# A nanobody against a Legionellaceae thioesterase

The target is a thioesterase from Legionellaceae, or possibly one domain of it. The site spans strands, neighbouring loops and parts of helices. All structures and binding effects here come from modelling, not experiment.

Target sequence: MNLISDHQHNIRVYAEDVDYMGIVYHANYLCYLERARTELLRQNNLILSEFEKSDILFAIHELTINYVFPARLDDQLTIKTEIKEFRACSFLFNQEISNQHKQLICRASVQVVCVGSNLKPKRLPNIMRNE

Starting nanobody: QVQLQESGGGLVQPGGSLRLSCAASGDIVRIRIAGWYRQAPGHQRELVAVKGPGLATYYTESVKGRFTISRDNARKMVYLQMNSLKPEDTAVYYCNANILSATPGRAVLKWYWGQGTQVTVSS

Structure prediction before any mutation:
């Protein structure tokens, strides 16, 4: 099984995303990053709502964001997402956001664990395993 | 920086009630997922209840209908109301939460544990 391990997601910064100074709220970067990860999974036919029906959830074990340069109202952001490694029950994303001028906005590392509703780890679905 | 502190444990007779509280402190933006675990002597730590964003709350079978998890995000508090307590509920209870914290230039979302509070149910 060959998963596509990288994806580019493009968004525009809207007024709802920014504070009164026109700068994106730091917490909103989590939403941008989550959308990009979701689209990478969707590109591989990994649909979160379908997995939920089978009691398969992808929970964030740890996420770290390092902010480099602010994103502002009307910026066009490119979010590059890469799956760095797979483990039996987890996988790691590396993500970068840049603006229309190719300036790096932030970098993120996201460790995700496959769990059931009881939060116990589960092996990754067979479609994701390289066996 | 982020710390969780439980309170509200103690000695209670069978059939009694206790309310556990868990206070989160530090540079907290929000509590995303909150839960309670317990550990009796000689046993592994077990999940009791967990509540995530906006949806169904999980309870382990032995506490359904007796325990209720709740939280107050504005006050950064997590609660466990324990009713109809039984001797088998005797354990150290731990708060466990997935917390987004932030400092200038950096944000981190990860799991934190409290230090535990003893609950003893005996006649």
């Amino acid at each position: 099984m060959n998963l596509i391990s990288d994806h580019q997601h493009n968004i525009r910064v809207y007024a709802e995303d920014v504070d009164y100074m026109g700068i994106v709220y730091h917490a909103n970067y989590l939403c941008y990053l989550e959308r990009a990860r979701t689209e990478l999974l969707r590109q591989n036919n990994l649909i979160l709502s379908e997995f939920e029906k089978s009691d398969i959830l992808f929970a964030i074990h740890e996420l770290t964001i390092n902010y480099v340069f602010p994103a502002r109202l009307d910026d066009q952001l490119t979010i590059k997402t890469e799956i760095k490694e797979f483990r039996a029950c987890s996988f790691l994303f590396n993500q970068e956001i840049s603006n229309q001028h190719k300036q790096l906005i932030c970098r993120a590392s996201v460790q995700v664990v496959c769990v059931g509703s009881n939060l116990k780890p589960k092996r990754l679905p067979n479609i994701m395993r390289n066996e | 920086q982020v710390q969780l502190q439980e309170s509200g444990g103690g000695l209670v007779q069978p059939g009694g009630s206790l309310r556990l509280s868990c206070a989160a402190s530090g540079d907290i933006v929000r509590i995303r997922i909150a839960g309670w675990y317990r550990q009796a002597p000689g046993h592994q730590r077990e999940l009791v209840a967990v509540k995530g964003p906006g949806l169904a709350t999980y309870y382990t079978e032995s506490v359904k209908g007796r325990f209720t998890i709740s939280r107050d995000n504005a006050r950064k508090m997590v609660y466990l109301q324990m009713n109809s307590l039984k001797p088998e509920d005797t354990a150290v209870y731990y708060c466990n939460a997935n917390i987004l914290s932030a400092t200038p230039g950096r944000a981190v979302l990860k799991w934190y544990w409290g230090q535990g509070t003893q609950v003893t149910v005996s006649s």

Numbering is sequential along each chain, not by an antibody scheme. Every mutation is in the binder, and each mutant is compared with the template, the best design so far.

## The CDR3 strand

How does L109→T alter the interaction with the target? It is predicted to diminish it greatly. The template's L109 packs against target I60 and L63 and shares a backbone hydrogen bond with the latter, whereas the mutant yields no reliable pose. Threonine is probably too small and polar for this hydrophobic patch.

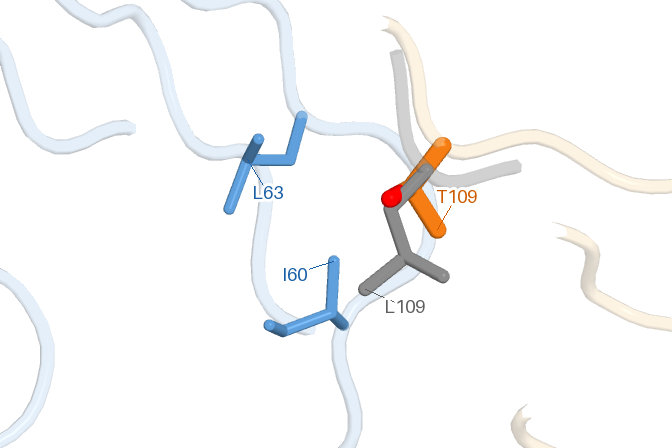
L109→T beside target I60 and L63, with the old side chain gray, the new one orange and target residues blue. Dashes in these pictures mark polar contacts in a single prediction; the discussion ignores those that don't recur across predictions.

## CDR2 and the target's loops

Does A56→R make the binder less effective? No, it is predicted to be more effective. Alanine makes no steady contact, but arginine forms a salt bridge with target E52 and lies against target L57. Its reach and positive charge likely suit this acidic spot. The mutant becomes the template.

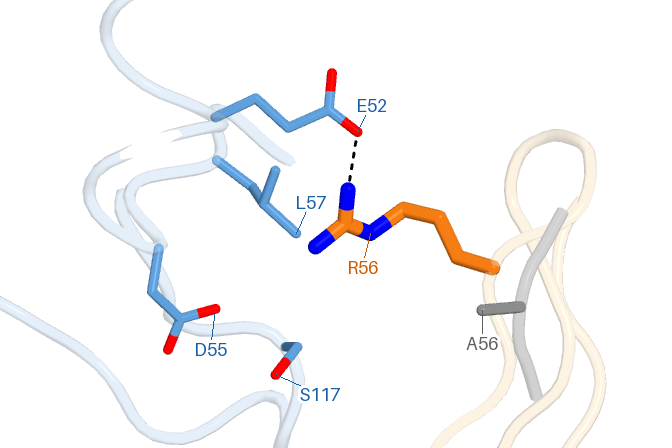
A56→R with target E52, D55, L57 and S117.

Which way does binding move with Y58→F? Neither way, by prediction. Tyrosine rests on target S117 and N118; phenylalanine keeps only N118, while binder W111 gains a hydrogen bond to the backbone of target I60. The hydroxyl seems dispensable, but Y58 stays.

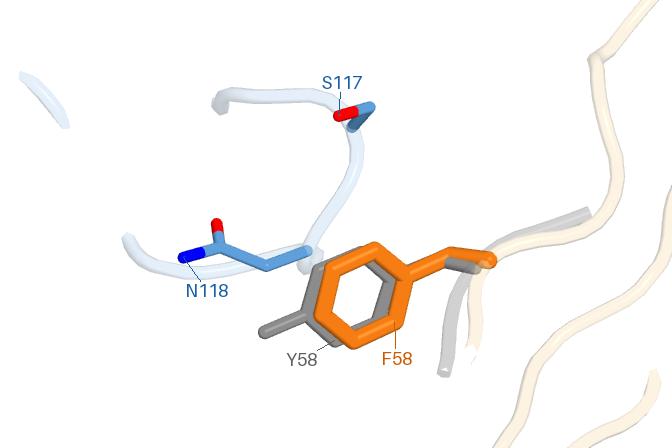
Y58→F with target S117 and N118.

Were the binder to carry R56→Y, how would it fare? Likely worse than the template. Tyrosine hydrogen-bonds to the backbone of target S117 but gives up the salt bridge to target E52 and the packing on L57. A neutral ring is apparently a poor substitute.

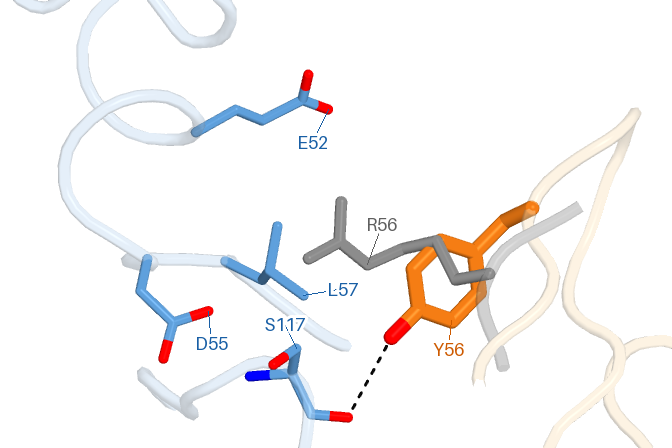
R56→Y with target E52, D55, L57 and S117.

## CDR3 along the target strand

How does R106→Y affect the interaction? The model has it diminished. Arginine's hydrogen bond to target N66 gives way to packing on target T64 and N66, and binder V108 also settles against T64. This polar surface may prefer a flexible, polar partner to a ring.

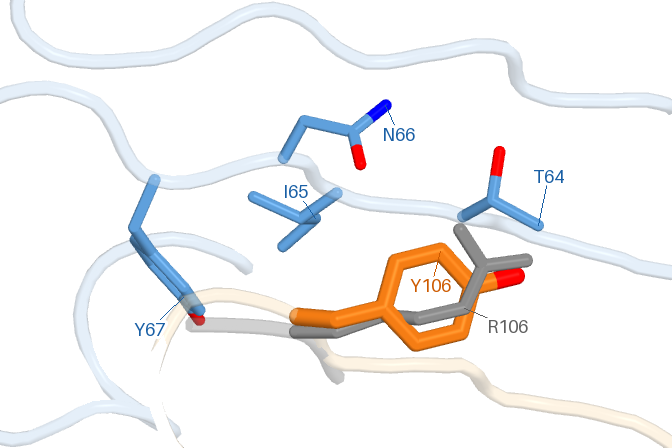
R106→Y with target T64, I65, N66 and Y67.

Does L109→I render the binder less effective? No, far more effective in the prediction. Isoleucine keeps leucine's packing on target I60 and L63 and the backbone bond to L63. Binder W111 gains a hydrogen bond to target H61, while binder R106 loses its bond to N66, which therefore seems inessential.

These shifts hardly explain so large a gain. Isoleucine may fit the patch better, or favor a strand conformation while remaining hydrophobic, unlike threonine. This mutant becomes the template.

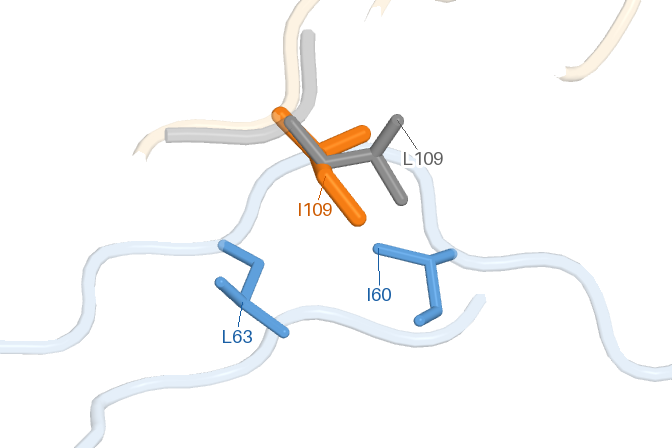
L109→I with target I60 and L63.

## The rim at CDR1 and CDR3

In which direction does R32→W shift binding? Downward, by prediction. Arginine only grazes target I60, and tryptophan finds no steady contact. Binder R56 also stops packing on target E52, but these small changes leave the cause uncertain.

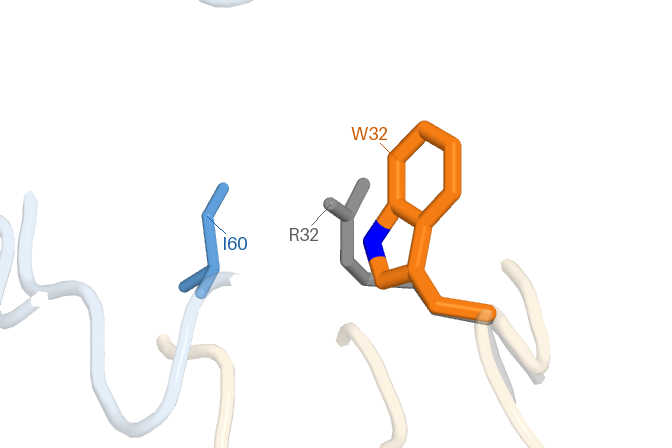
R32→W with target I60.

How would a binder with T103→S fare? Likely on par with the template. Neither side chain holds a contact with the target, so dropping a methyl group probably matters little. T103 stays.

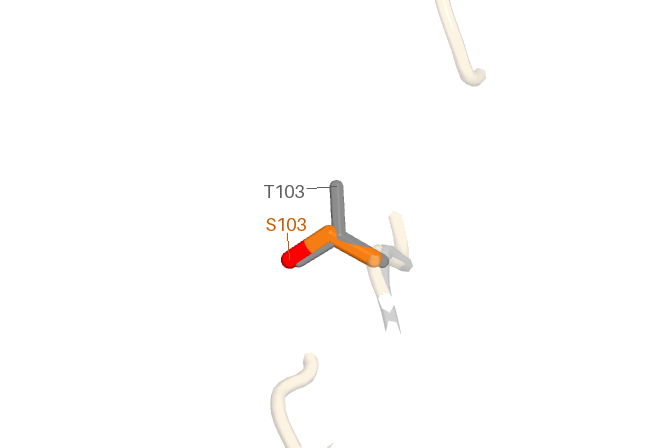
T103→S, with no target residue close enough to be drawn.

What does V108→M do to the interaction? It leaves the predicted interaction about the same. Both side chains merely brush target L63 and T64, so the extra length appears to go unused. Binder R56 again loses its packing on target E52, suggesting that this loss alone is tolerable. V108 stays.

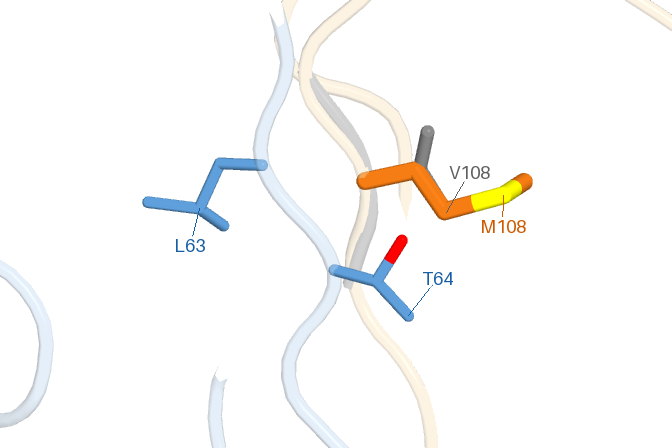
V108→M with target L63 and T64.

Is the binder less effective with R30→W? Yes, according to the model. Arginine's faint contact with target L30 disappears. Binder R106 regains its bond to target N66 and binder K110 packs on target E62, but binder R56 loses its salt bridge and packing at target E52 and its contact with L57. That distant disruption may account for the decline.

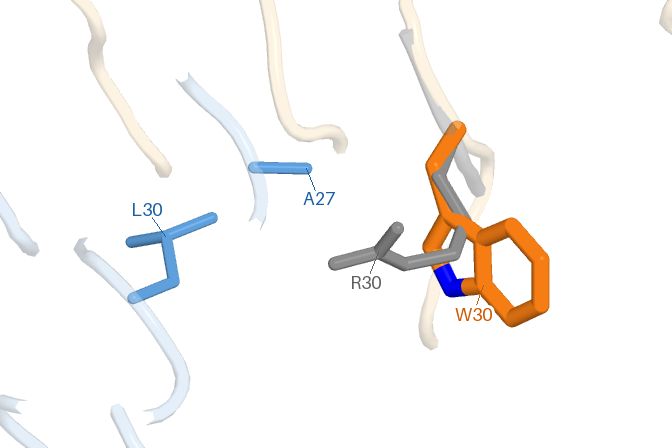
R30→W with target A27 and L30.

## CDR2 beside the acidic patch

Which way does R56→Y move binding now that the template carries I109? Computed binding again deteriorates. Here arginine packs on target E52 and L57 and forms salt bridges with E52 and D55. Tyrosine holds no steady contact, and binder Y58 slips off target S117. Both backgrounds point to the value of a long, positive side chain.

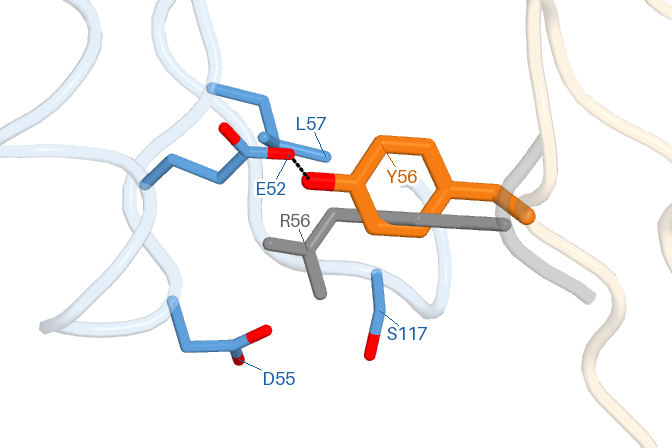
R56→Y in the I109 template, with target E52, D55, L57 and S117.

Were the binder to carry G52→W, how would it compare? Likely better than the template. Glycine has no steady contact, whereas tryptophan nestles against target L57, A59, V115, S117 and L119 and hydrogen-bonds to the S117 backbone. The indole seems to fill a vacant, largely hydrophobic hollow while offering a hydrogen bond donor. This mutant is carried forward as the template.

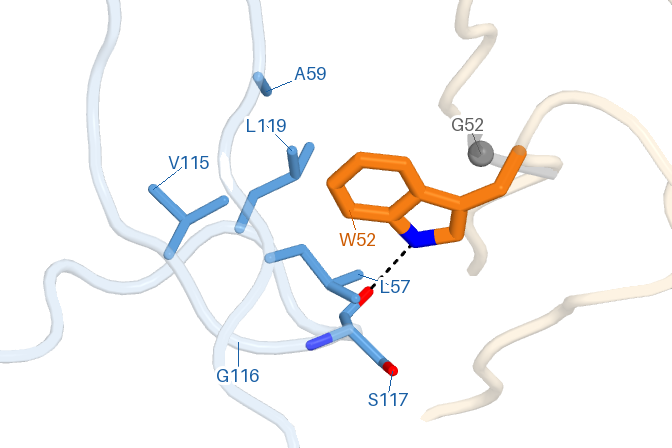
G52→W with target L57, A59, V115, G116, S117 and L119.

## Around target A59 and the S117 loop

How does I33→F alter the interaction? It is predicted to weaken it. Isoleucine skims target A59, and phenylalanine skims both A59 and L119. The contacts do not explain the decline, though the larger ring may crowd its neighbours.

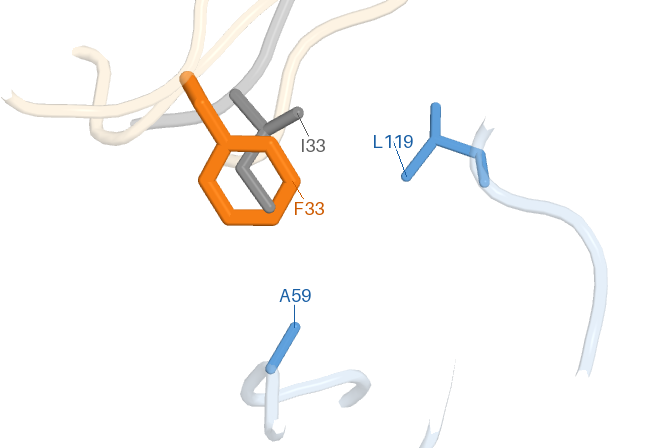
I33→F with target A59 and L119.

Does Y58→W make the binder less effective? No, the model finds it about equally effective. Tryptophan rests on target S117 and N118 as tyrosine does, and binder framework residue L47 gains packing on target L119. A larger ring brings no evident benefit, so Y58 stays.

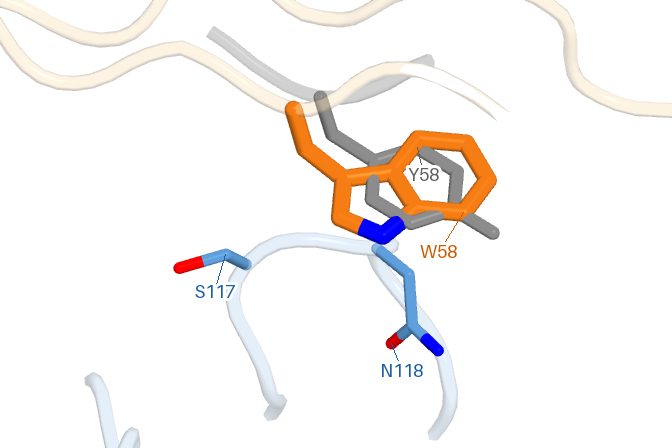
Y58→W with target S117 and N118.

In which direction does I33→V take binding? The prediction shows no clear movement. Valine loses isoleucine's light touch on target A59, which apparently contributes little. The position seems to tolerate shrinking better than enlarging, and I33 stays.

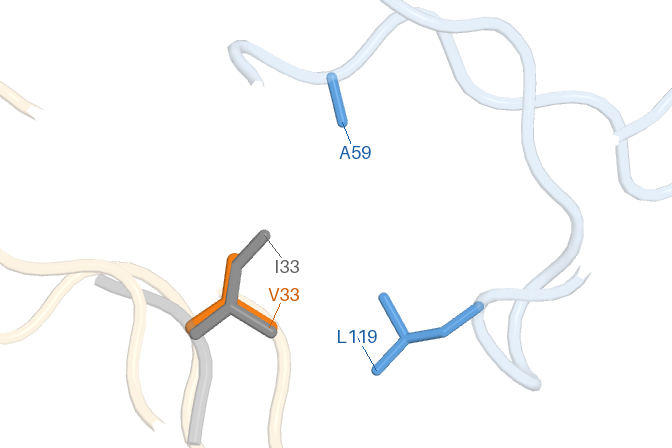
I33→V with target A59 and L119.

## Backbone pairing and loop packing

How would a binder carrying G105→D fare? Likely level with the template. Both residues share a backbone hydrogen bond with target Y67, and binder A107 adds packing on target I65. A main-chain bond needs no particular side chain, which may explain the tolerance. G105 stays.

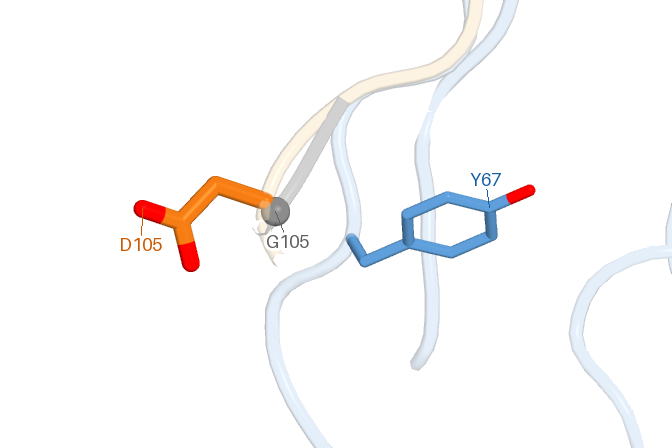
G105→D with target Y67.

How does Y58→L change the interaction? It leaves the modelled interaction essentially unaltered. Leucine covers target S117 and N118 just as tyrosine does, suggesting that this position needs no aromatic ring. Y58 stays.

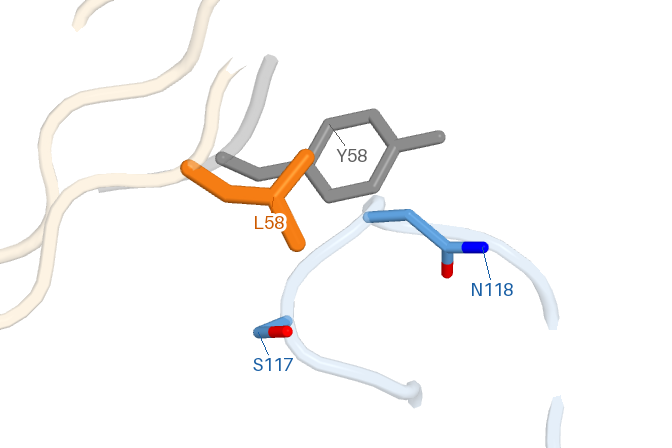
Y58→L with target S117 and N118.

## What the target wants

The best design carries A56→R, L109→I and G52→W. It is predicted to bind far better than the starting nanobody, and its modelled interface is confident.

Final sequence: QVQLQESGGGLVQPGGSLRLSCAASGDIVRIRIAGWYRQAPGHQRELVAVKWPGLRTYYTESVKGRFTISRDNARKMVYLQMNSLKPEDTAVYYCNANILSATPGRAVIKWYWGQGTQVTVSS

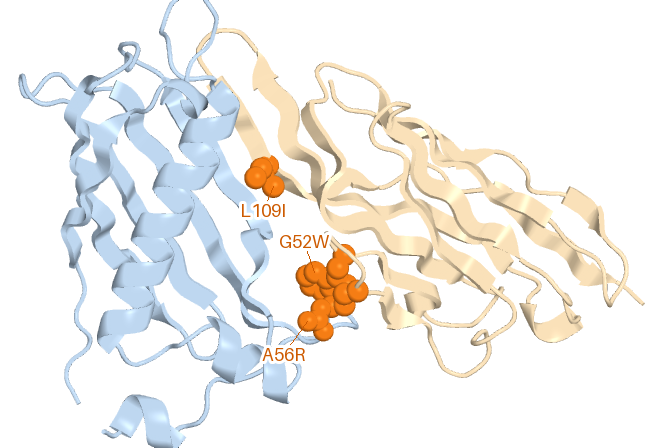
The final complex, with the target pale blue, the binder pale orange and side chains that differ from the start as orange spheres.

The predictions favor a CDR3 that pairs with the target's strand, through backbone bonds from binder positions 105, 107 and 109 to target Y67, I65 and L63. Position 109 needs a hydrophobic side chain against target I60 and L63, with isoleucine the best of those tried. Binder L100 on target L30 and binder W111 on target H61 and L119 add packing, though neither is varied.

In CDR2, they favor tryptophan at 52 for the hollow lined by target L57, A59, V115 and L119, and arginine at 56 for target E52. Binder position 58 accepts aromatic residues or leucine, and the substitutions tried at 103, 105 and 108 make little difference.

The predictions argue against small, polar threonine at binder position 109, tyrosine in place of R56 or R106, and bulky aromatics at CDR1 positions 30, 32 and 33. Added bulk appears to help only where the target offers a hollow to receive it.